# Side-chain preferences of a nanobody against a DUF6301 family protein

The target is a DUF6301 family protein from *Buchananella hordeovulneris*.

Target sequence: MSDFRALSPERALEIIQAWINVSWPLSSAQAESIATDLGWVADKKTPGVYISEMADGNDGDCIVSSENNFIYWVNFPLSTLAEEEERRLSRPTIISLVSRIEESLIAQYGEPERLEDSGGFKTDEWILRSGASFYIGYDELVVDVSVSSPTLTELMNDPTSDPNPDEEL

Starting nanobody, numbered sequentially along the chain: EVQLVESGGGLVQPGRSLTLSCAASGFTGSINLMGWYRQAPGKQRELVAAIVEGVPIYADSVKGRFTISRDNAKNSIYLQMNSLRPEDTALYYCAANEFKQANELYWGQGTQVTVSS

All structures and binding effects described here are computed estimates that await experimental confirmation.

## The CDR2 and CDR3 contacts

Round 1 pairs Val52Thr in the binder's CDR2 with Leu105Arg in its CDR3, which seems to hurt predicted binding severely. In the starting design, Val52 rests against target Tyr72 and Trp73, and Leu105 against target Ile63. The variant cannot be placed reliably, so its contacts are unknown. Both edits bring polarity to hydrophobic contacts, and either could be responsible.

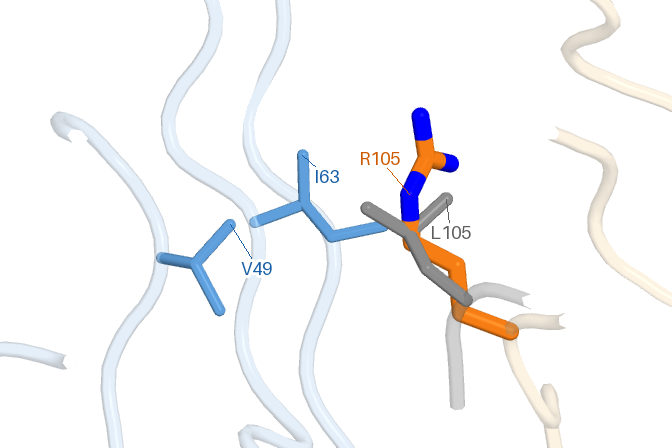
Leu105Arg is overlaid on the earlier pose, with the old side chain in gray, the new one in orange, and target Val49 and Ile63 in blue. Here and below, any dashes link polar atoms that lie close in one sampled model; a bond that most other predictions lack is treated as absent in the text.

Incorporating Glu53Pro and Tyr58Phe into CDR2 in round 2 is predicted to reduce affinity sharply. Binder Glu53 hydrogen-bonds to target Trp73 and Tyr135 and lies against Met156, whereas binder Tyr58 only grazes target Glu67. No dependable complex emerges. Proline cannot supply those bonds and also constrains the backbone, making it the likelier cause, although the pair does not isolate it.

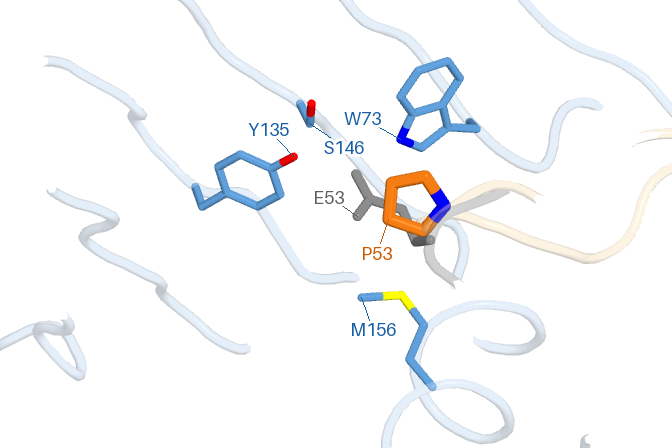
Glu53Pro is overlaid on the earlier pose beside target Trp73, Tyr135, Ser146 and Met156.

When it comes to Ile57Asn, in round 3, modelled binding gets much worse. Binder Ile57, in CDR2, sits against target Glu67 and Tyr72, and without it the binding mode becomes uncertain. The starting design may depend on this nonpolar surface, which a small amide reproduces poorly.

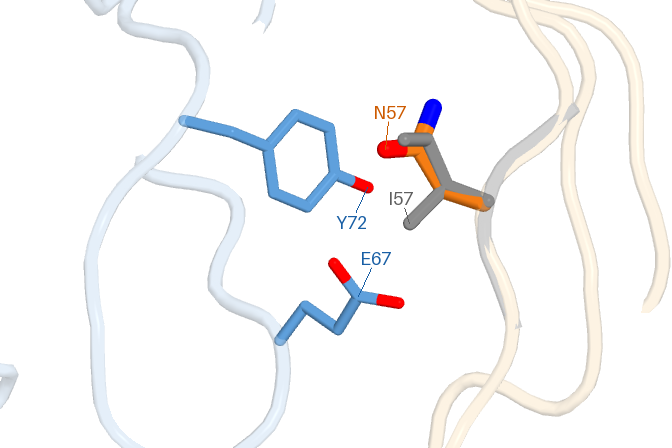
Ile57Asn is superimposed on the earlier pose near target Glu67 and Tyr72.

In comparison to the running best, the round 4 binder carrying Gly54Gln and Asn97Asp shows a large loss of predicted affinity. Gly54 in CDR2 just reaches target Asp162, while Asn97 in CDR3 contacts target Ile63 and hydrogen-bonds to Asn75. The variant has no trustworthy pose. Glutamine may restrict a turn that needs glycine, or aspartate may be disfavored because it replaces a hydrogen-bond donor with a negative charge.

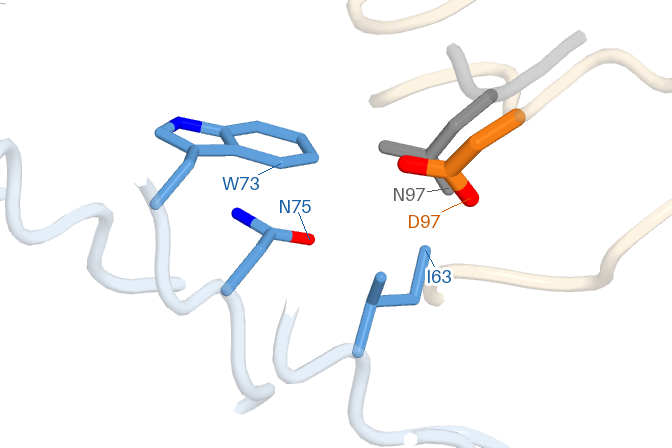
Asn97Asp is shown with target Ile63, Trp73 and Asn75.

## Around target Trp73 and Asn75

Round 5 tries Asn32Val in CDR1, which appears to weaken predicted binding. Both side chains lie against target Trp73, so the local contacts do not explain the result. Farther away, the binder's framework Arg45 loses its backbone hydrogen bond to target Lys45, along with the proximity of their like charges, suggesting a small shift in how the nanobody sits.

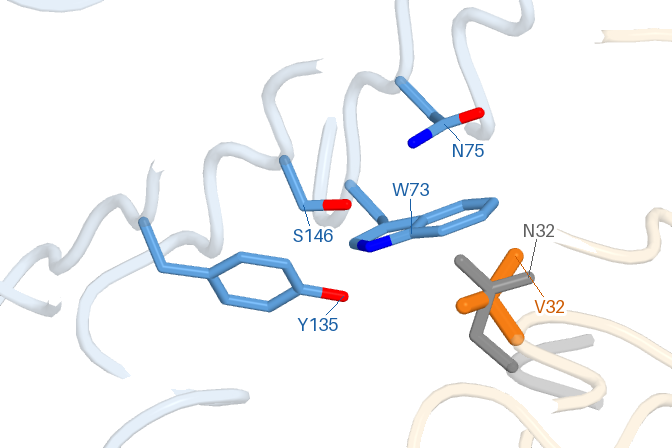
Asn32Val is shown among target Trp73, Asn75, Tyr135 and Ser146.

Introducing Glu53Leu and Ala102Ile in round 6 is expected to lower affinity greatly. Leucine cannot form the hydrogen bonds that binder Glu53 makes with target Trp73 and Tyr135. Ala102 in CDR3 only brushes target Asp61, Leu81 and Val142, but a branched replacement might crowd them. With no reliable model of the complex, neither explanation can be singled out.

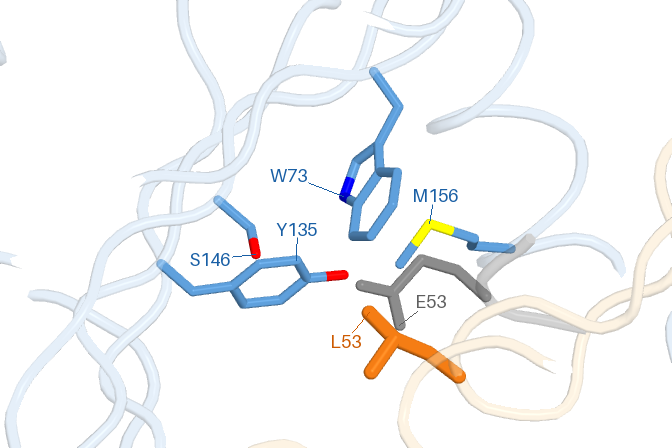
Glu53Leu appears beside target Trp73, Tyr135, Ser146 and Met156.

As for Asn103Asp in round 7, computed binding gets far worse. Asn103 in CDR3 hydrogen-bonds to target Asn75 and Asp144, and the variant finds no convincing position on the target. Aspartate preserves the shape but cannot donate a hydrogen bond, and its charge probably repels target Asp144.

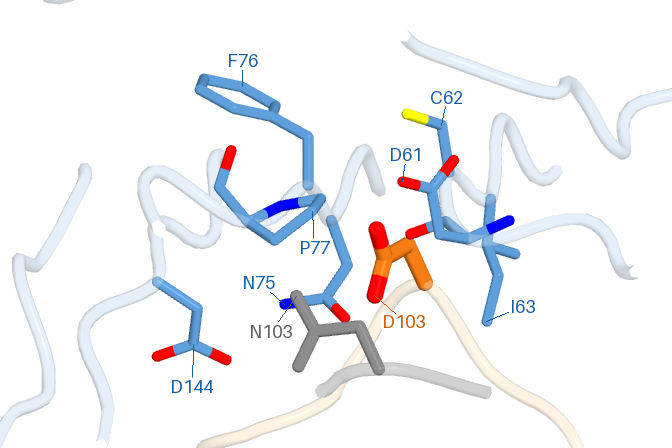
Asn103Asp is overlaid on the earlier pose near target Asp61, Asn75, Pro77 and Asp144.

Relative to the running best, still the starting design, the round 8 binder carrying Asn97Lys shows a gain in predicted affinity. Lysine retains both the contact with target Ile63 and the hydrogen bond to Asn75, while binder Arg45 no longer lies close to the like charge of target Lys45. The local contacts being unchanged, one plausible reason is that a positive charge complements nearby target Asp61 and Asp144. The edit is carried forward.

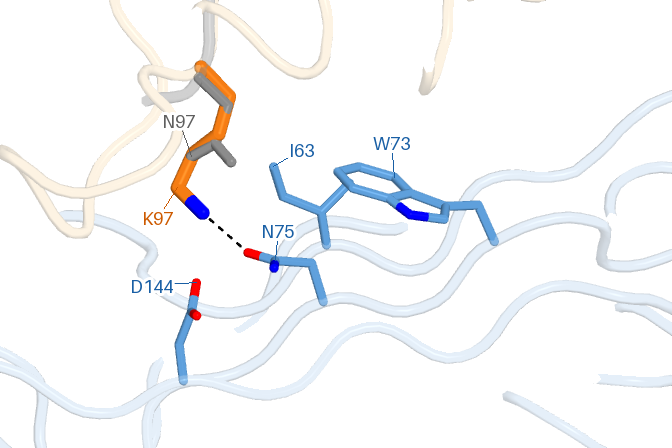
Asn97Lys is shown with target Ile63, Trp73, Asn75 and Asp144.

Round 9 combines Glu53Arg with Lys100Arg, which seems to hurt modelled binding. Binder Arg53 forms a salt bridge with target Glu125, but leaves Trp73 and loses the hydrogen bond to Tyr135. In CDR3, Arg100 keeps the contact with target Phe121 and adds a salt bridge to Asp139 and a hydrogen bond to the Gly119 backbone. Binder Lys97 and Asn103 also gain packing against target Asn75 and Pro77, respectively. These additions apparently do not make up for the glutamate's bonds, and neither edit is kept.

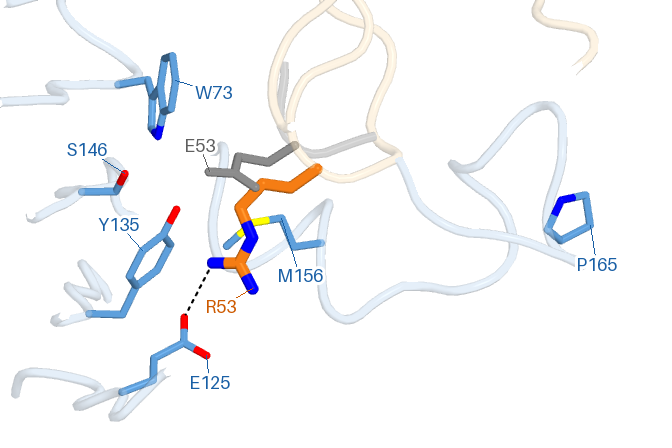
Glu53Arg is shown near target Trp73, Glu125, Tyr135 and Met156.

## Along CDR3 and beside target Tyr72

Incorporating Gln101Val in round 10 is predicted to leave affinity about the same. Either side chain at this CDR3 position makes only marginal contact with target Leu81, which probably explains the tolerance. The running best retains glutamine.

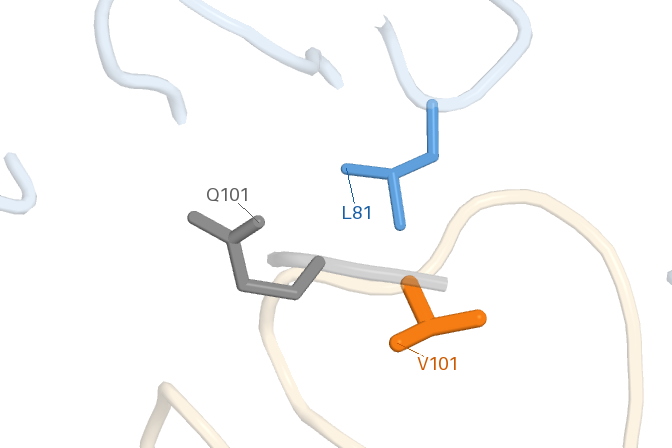
Gln101Val is shown near target Leu81, with the old binder superimposed on the new pose.

With Ile57Asn and Glu104Lys together in round 11, predicted binding gets better. Binder Glu104 places a negative charge near target Asp59, and lysine turns that arrangement into a salt bridge. Binder Asn57 stays against target Tyr72 but gives up Glu67. Since Ile57Asn alone fares badly in round 3, the charge reversal is the likely source of the gain, though it is not tested alone and the background now includes Lys97. Both edits are carried forward.

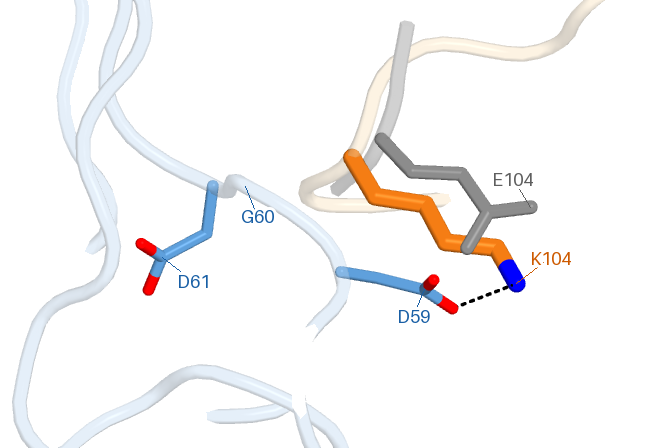
Glu104Lys appears beside target Asp59, Gly60 and Asp61.

Compared with the running best, the round 12 binder carrying Tyr58Leu and Leu105Asp shows a steep loss of computed affinity. Binder Tyr58 scarcely meets target Glu67, but Leu105 covers target Ile63. The variant's placement is too uncertain to interpret. As in round 1, a charge at position 105 may spoil a hydrophobic contact, although a second edit is present both times.

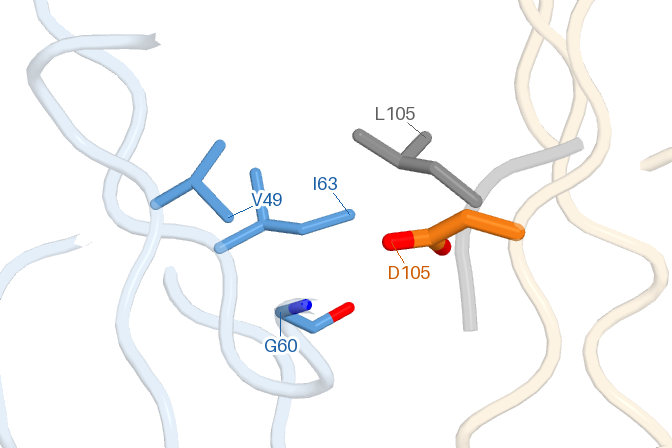
Leu105Asp is overlaid on the earlier pose near target Val49, Gly60 and Ile63.

Round 13 joins Val52Ile to Phe99Pro, which seems to help predicted binding. Binder Ile52 keeps the contact with target Trp73 but not Tyr72. In CDR3, Pro99 remains against target Phe121 and Asp144 while relinquishing Tyr135, and framework Arg45 gains a hydrogen bond to target Thr46. The edited residues gain no partners, so the benefit may come from proline stiffening the loop or from isoleucine fitting more closely. Both enter the running best.

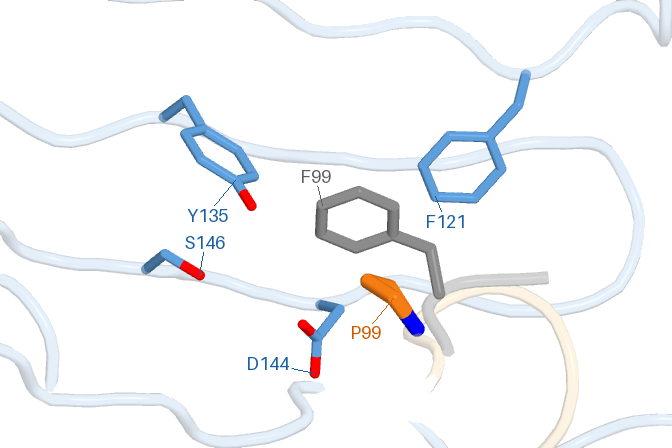
Phe99Pro is shown with target Phe121, Tyr135, Asp144 and Ser146.

## The target's aromatic patch and its surroundings

Introducing Asn32Tyr and Glu53Arg in round 14 is expected to reduce affinity greatly. In the running best, binder Asn32 hydrogen-bonds to target Tyr135, and Glu53 to target Trp73, Tyr135 and Ser146. All these bonds disappear, with Arg53 merely resting against target Tyr135 and Met156. Binder Tyr32 spreads across the patch and bonds to target Asp144, and binder Asn103 gains a bond to the backbone of target Ser79. The original polar network appears to be worth more than its replacements.

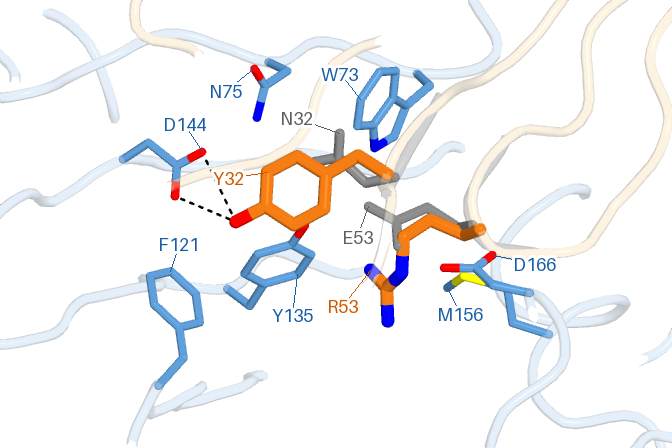
Glu53Arg and Asn32Tyr are shown among target Trp73, Asn75, Tyr135, Asp144 and Met156.

When it comes to Lys97Leu, in round 15, modelled binding gets worse. Leucine still touches target Ile63 but loses both the packing and the hydrogen bond with Asn75, and binder Leu33 parts from target Ile63. A hydrocarbon chain alone therefore seems insufficient at this position, and lysine stays.

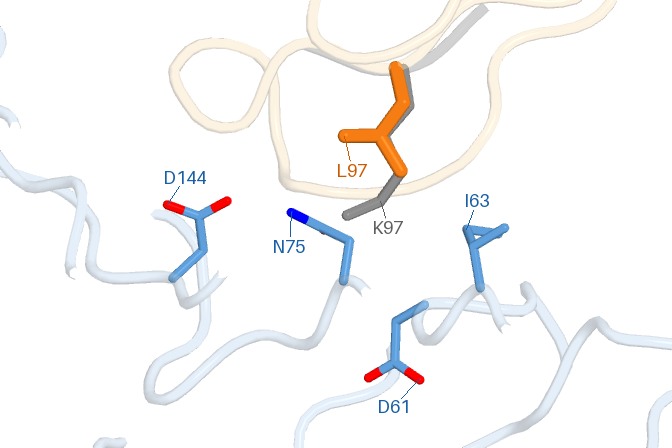
Lys97Leu appears with target Asp61, Ile63, Asn75 and Asp144.

Against the running best, the round 16 binder carrying Ile52Asn and Val55Trp shows a large loss of predicted affinity. Binder Asn52 remains on target Trp73 and adds hydrogen bonds to Ser65 and Tyr72. Binder Val55 nestles against helical target residues Leu152, Leu155 and Met156, whereas tryptophan loses Met156 and extends to Ser161, Asp162 and Pro163. Binder Arg45 also loses its bond to target Thr46 and again approaches the like charge of Lys45. The bulky ring may displace the nanobody, or burying the amide may cost more than its bonds return.

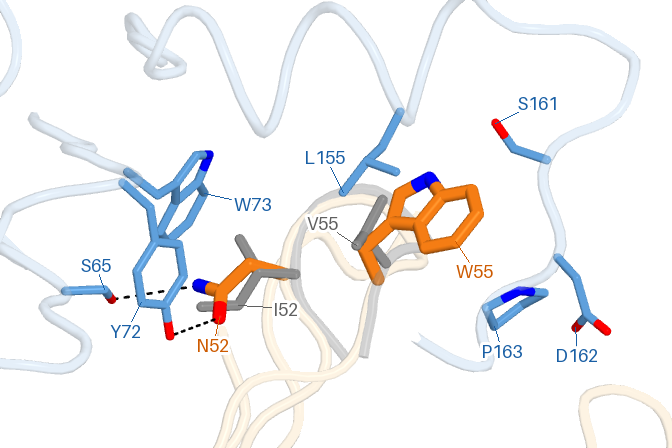
Val55Trp and Ile52Asn are shown near target Ser65, Tyr72, Trp73, Leu155 and Pro163.

Round 17 tries Glu53Phe alone, which appears to damage computed binding severely. Phenylalanine preserves the packing against target Trp73, Tyr135 and Met156, but makes none of the hydrogen bonds to Trp73, Tyr135 and Ser146. Binder Leu33 also loses contact with target Ile63. This single edit is the clearest evidence that the site favors a hydrogen-bond acceptor despite its aromatic lining.

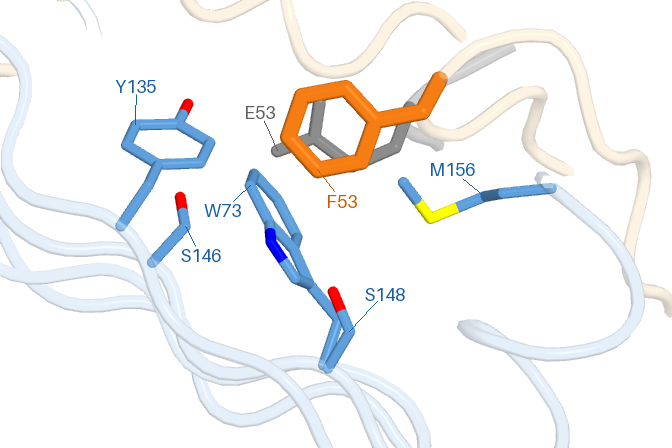
Glu53Phe is shown among target Trp73, Tyr135, Ser146 and Met156.

Incorporating Ile51Leu into CDR2 in round 18 is not expected to alter affinity appreciably. Both isomers lie against target Pro163, suggesting that the branching matters little. Binder framework residue Asp60 loses its contact with target Asn68 at no evident cost, and the edit is not adopted.

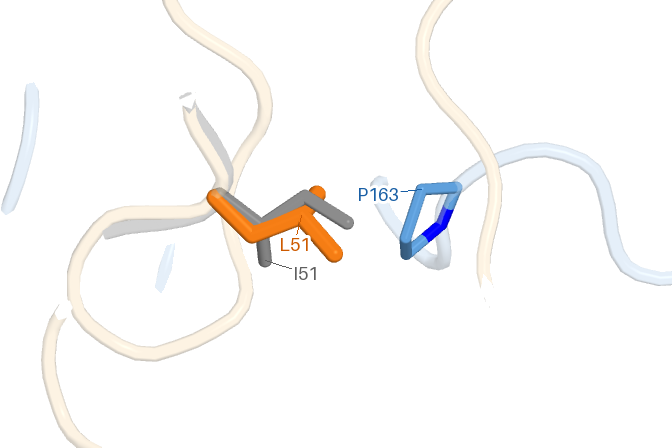
Ile51Leu appears beside target Pro163.

## The interface as a whole

The best design overall is that of round 13, which carries Val52Ile, Ile57Asn, Asn97Lys, Phe99Pro and Glu104Lys and is predicted to bind far better than the start.

Its sequence is: EVQLVESGGGLVQPGRSLTLSCAASGFTGSINLMGWYRQAPGKQRELVAAIIEGVPNYADSVKGRFTISRDNAKNSIYLQMNSLRPEDTALYYCAAKEPKQANKLYWGQGTQVTVSS

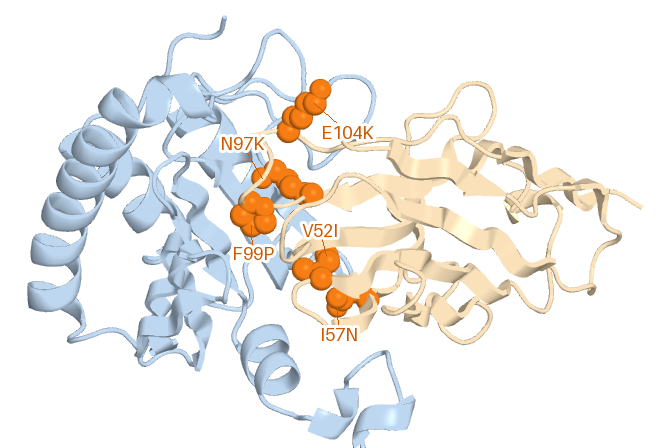
The final complex shows the target in pale blue and the binder in pale orange, with side chains that differ from the start as orange spheres.

The predictions favor a binder that keeps glutamate at position 53, bonded to target Trp73, Tyr135 and Ser146, with asparagine nearby at 32. In CDR3 they favor lysine at 97, spanning target Ile63 and Asn75, and a neutral amide at 103. Lysine at 104, opposite target Asp59, is probably beneficial as well.

Around these polar contacts, the preferred side chains are nonpolar and of modest size, although this evidence comes from paired edits. Binder Ile52 lies on target Trp73, Val55 on the target helix bearing Leu152, Pro99 on target Phe121, and Leu105 on target Ile63. Binder positions 51 and 101 tolerate the replacements tried, while asparagine at 57 is accepted only in designs that also carry Lys97 and Lys104.

The predictions disfavor replacing binder Glu53, adding acidic residues to CDR3 and, less certainly, placing a polar residue at 52, a bulky ring at 55 or either charge at 105. They also argue against trading the hydrogen bonds of Glu53 for new contacts elsewhere, even when those include salt bridges.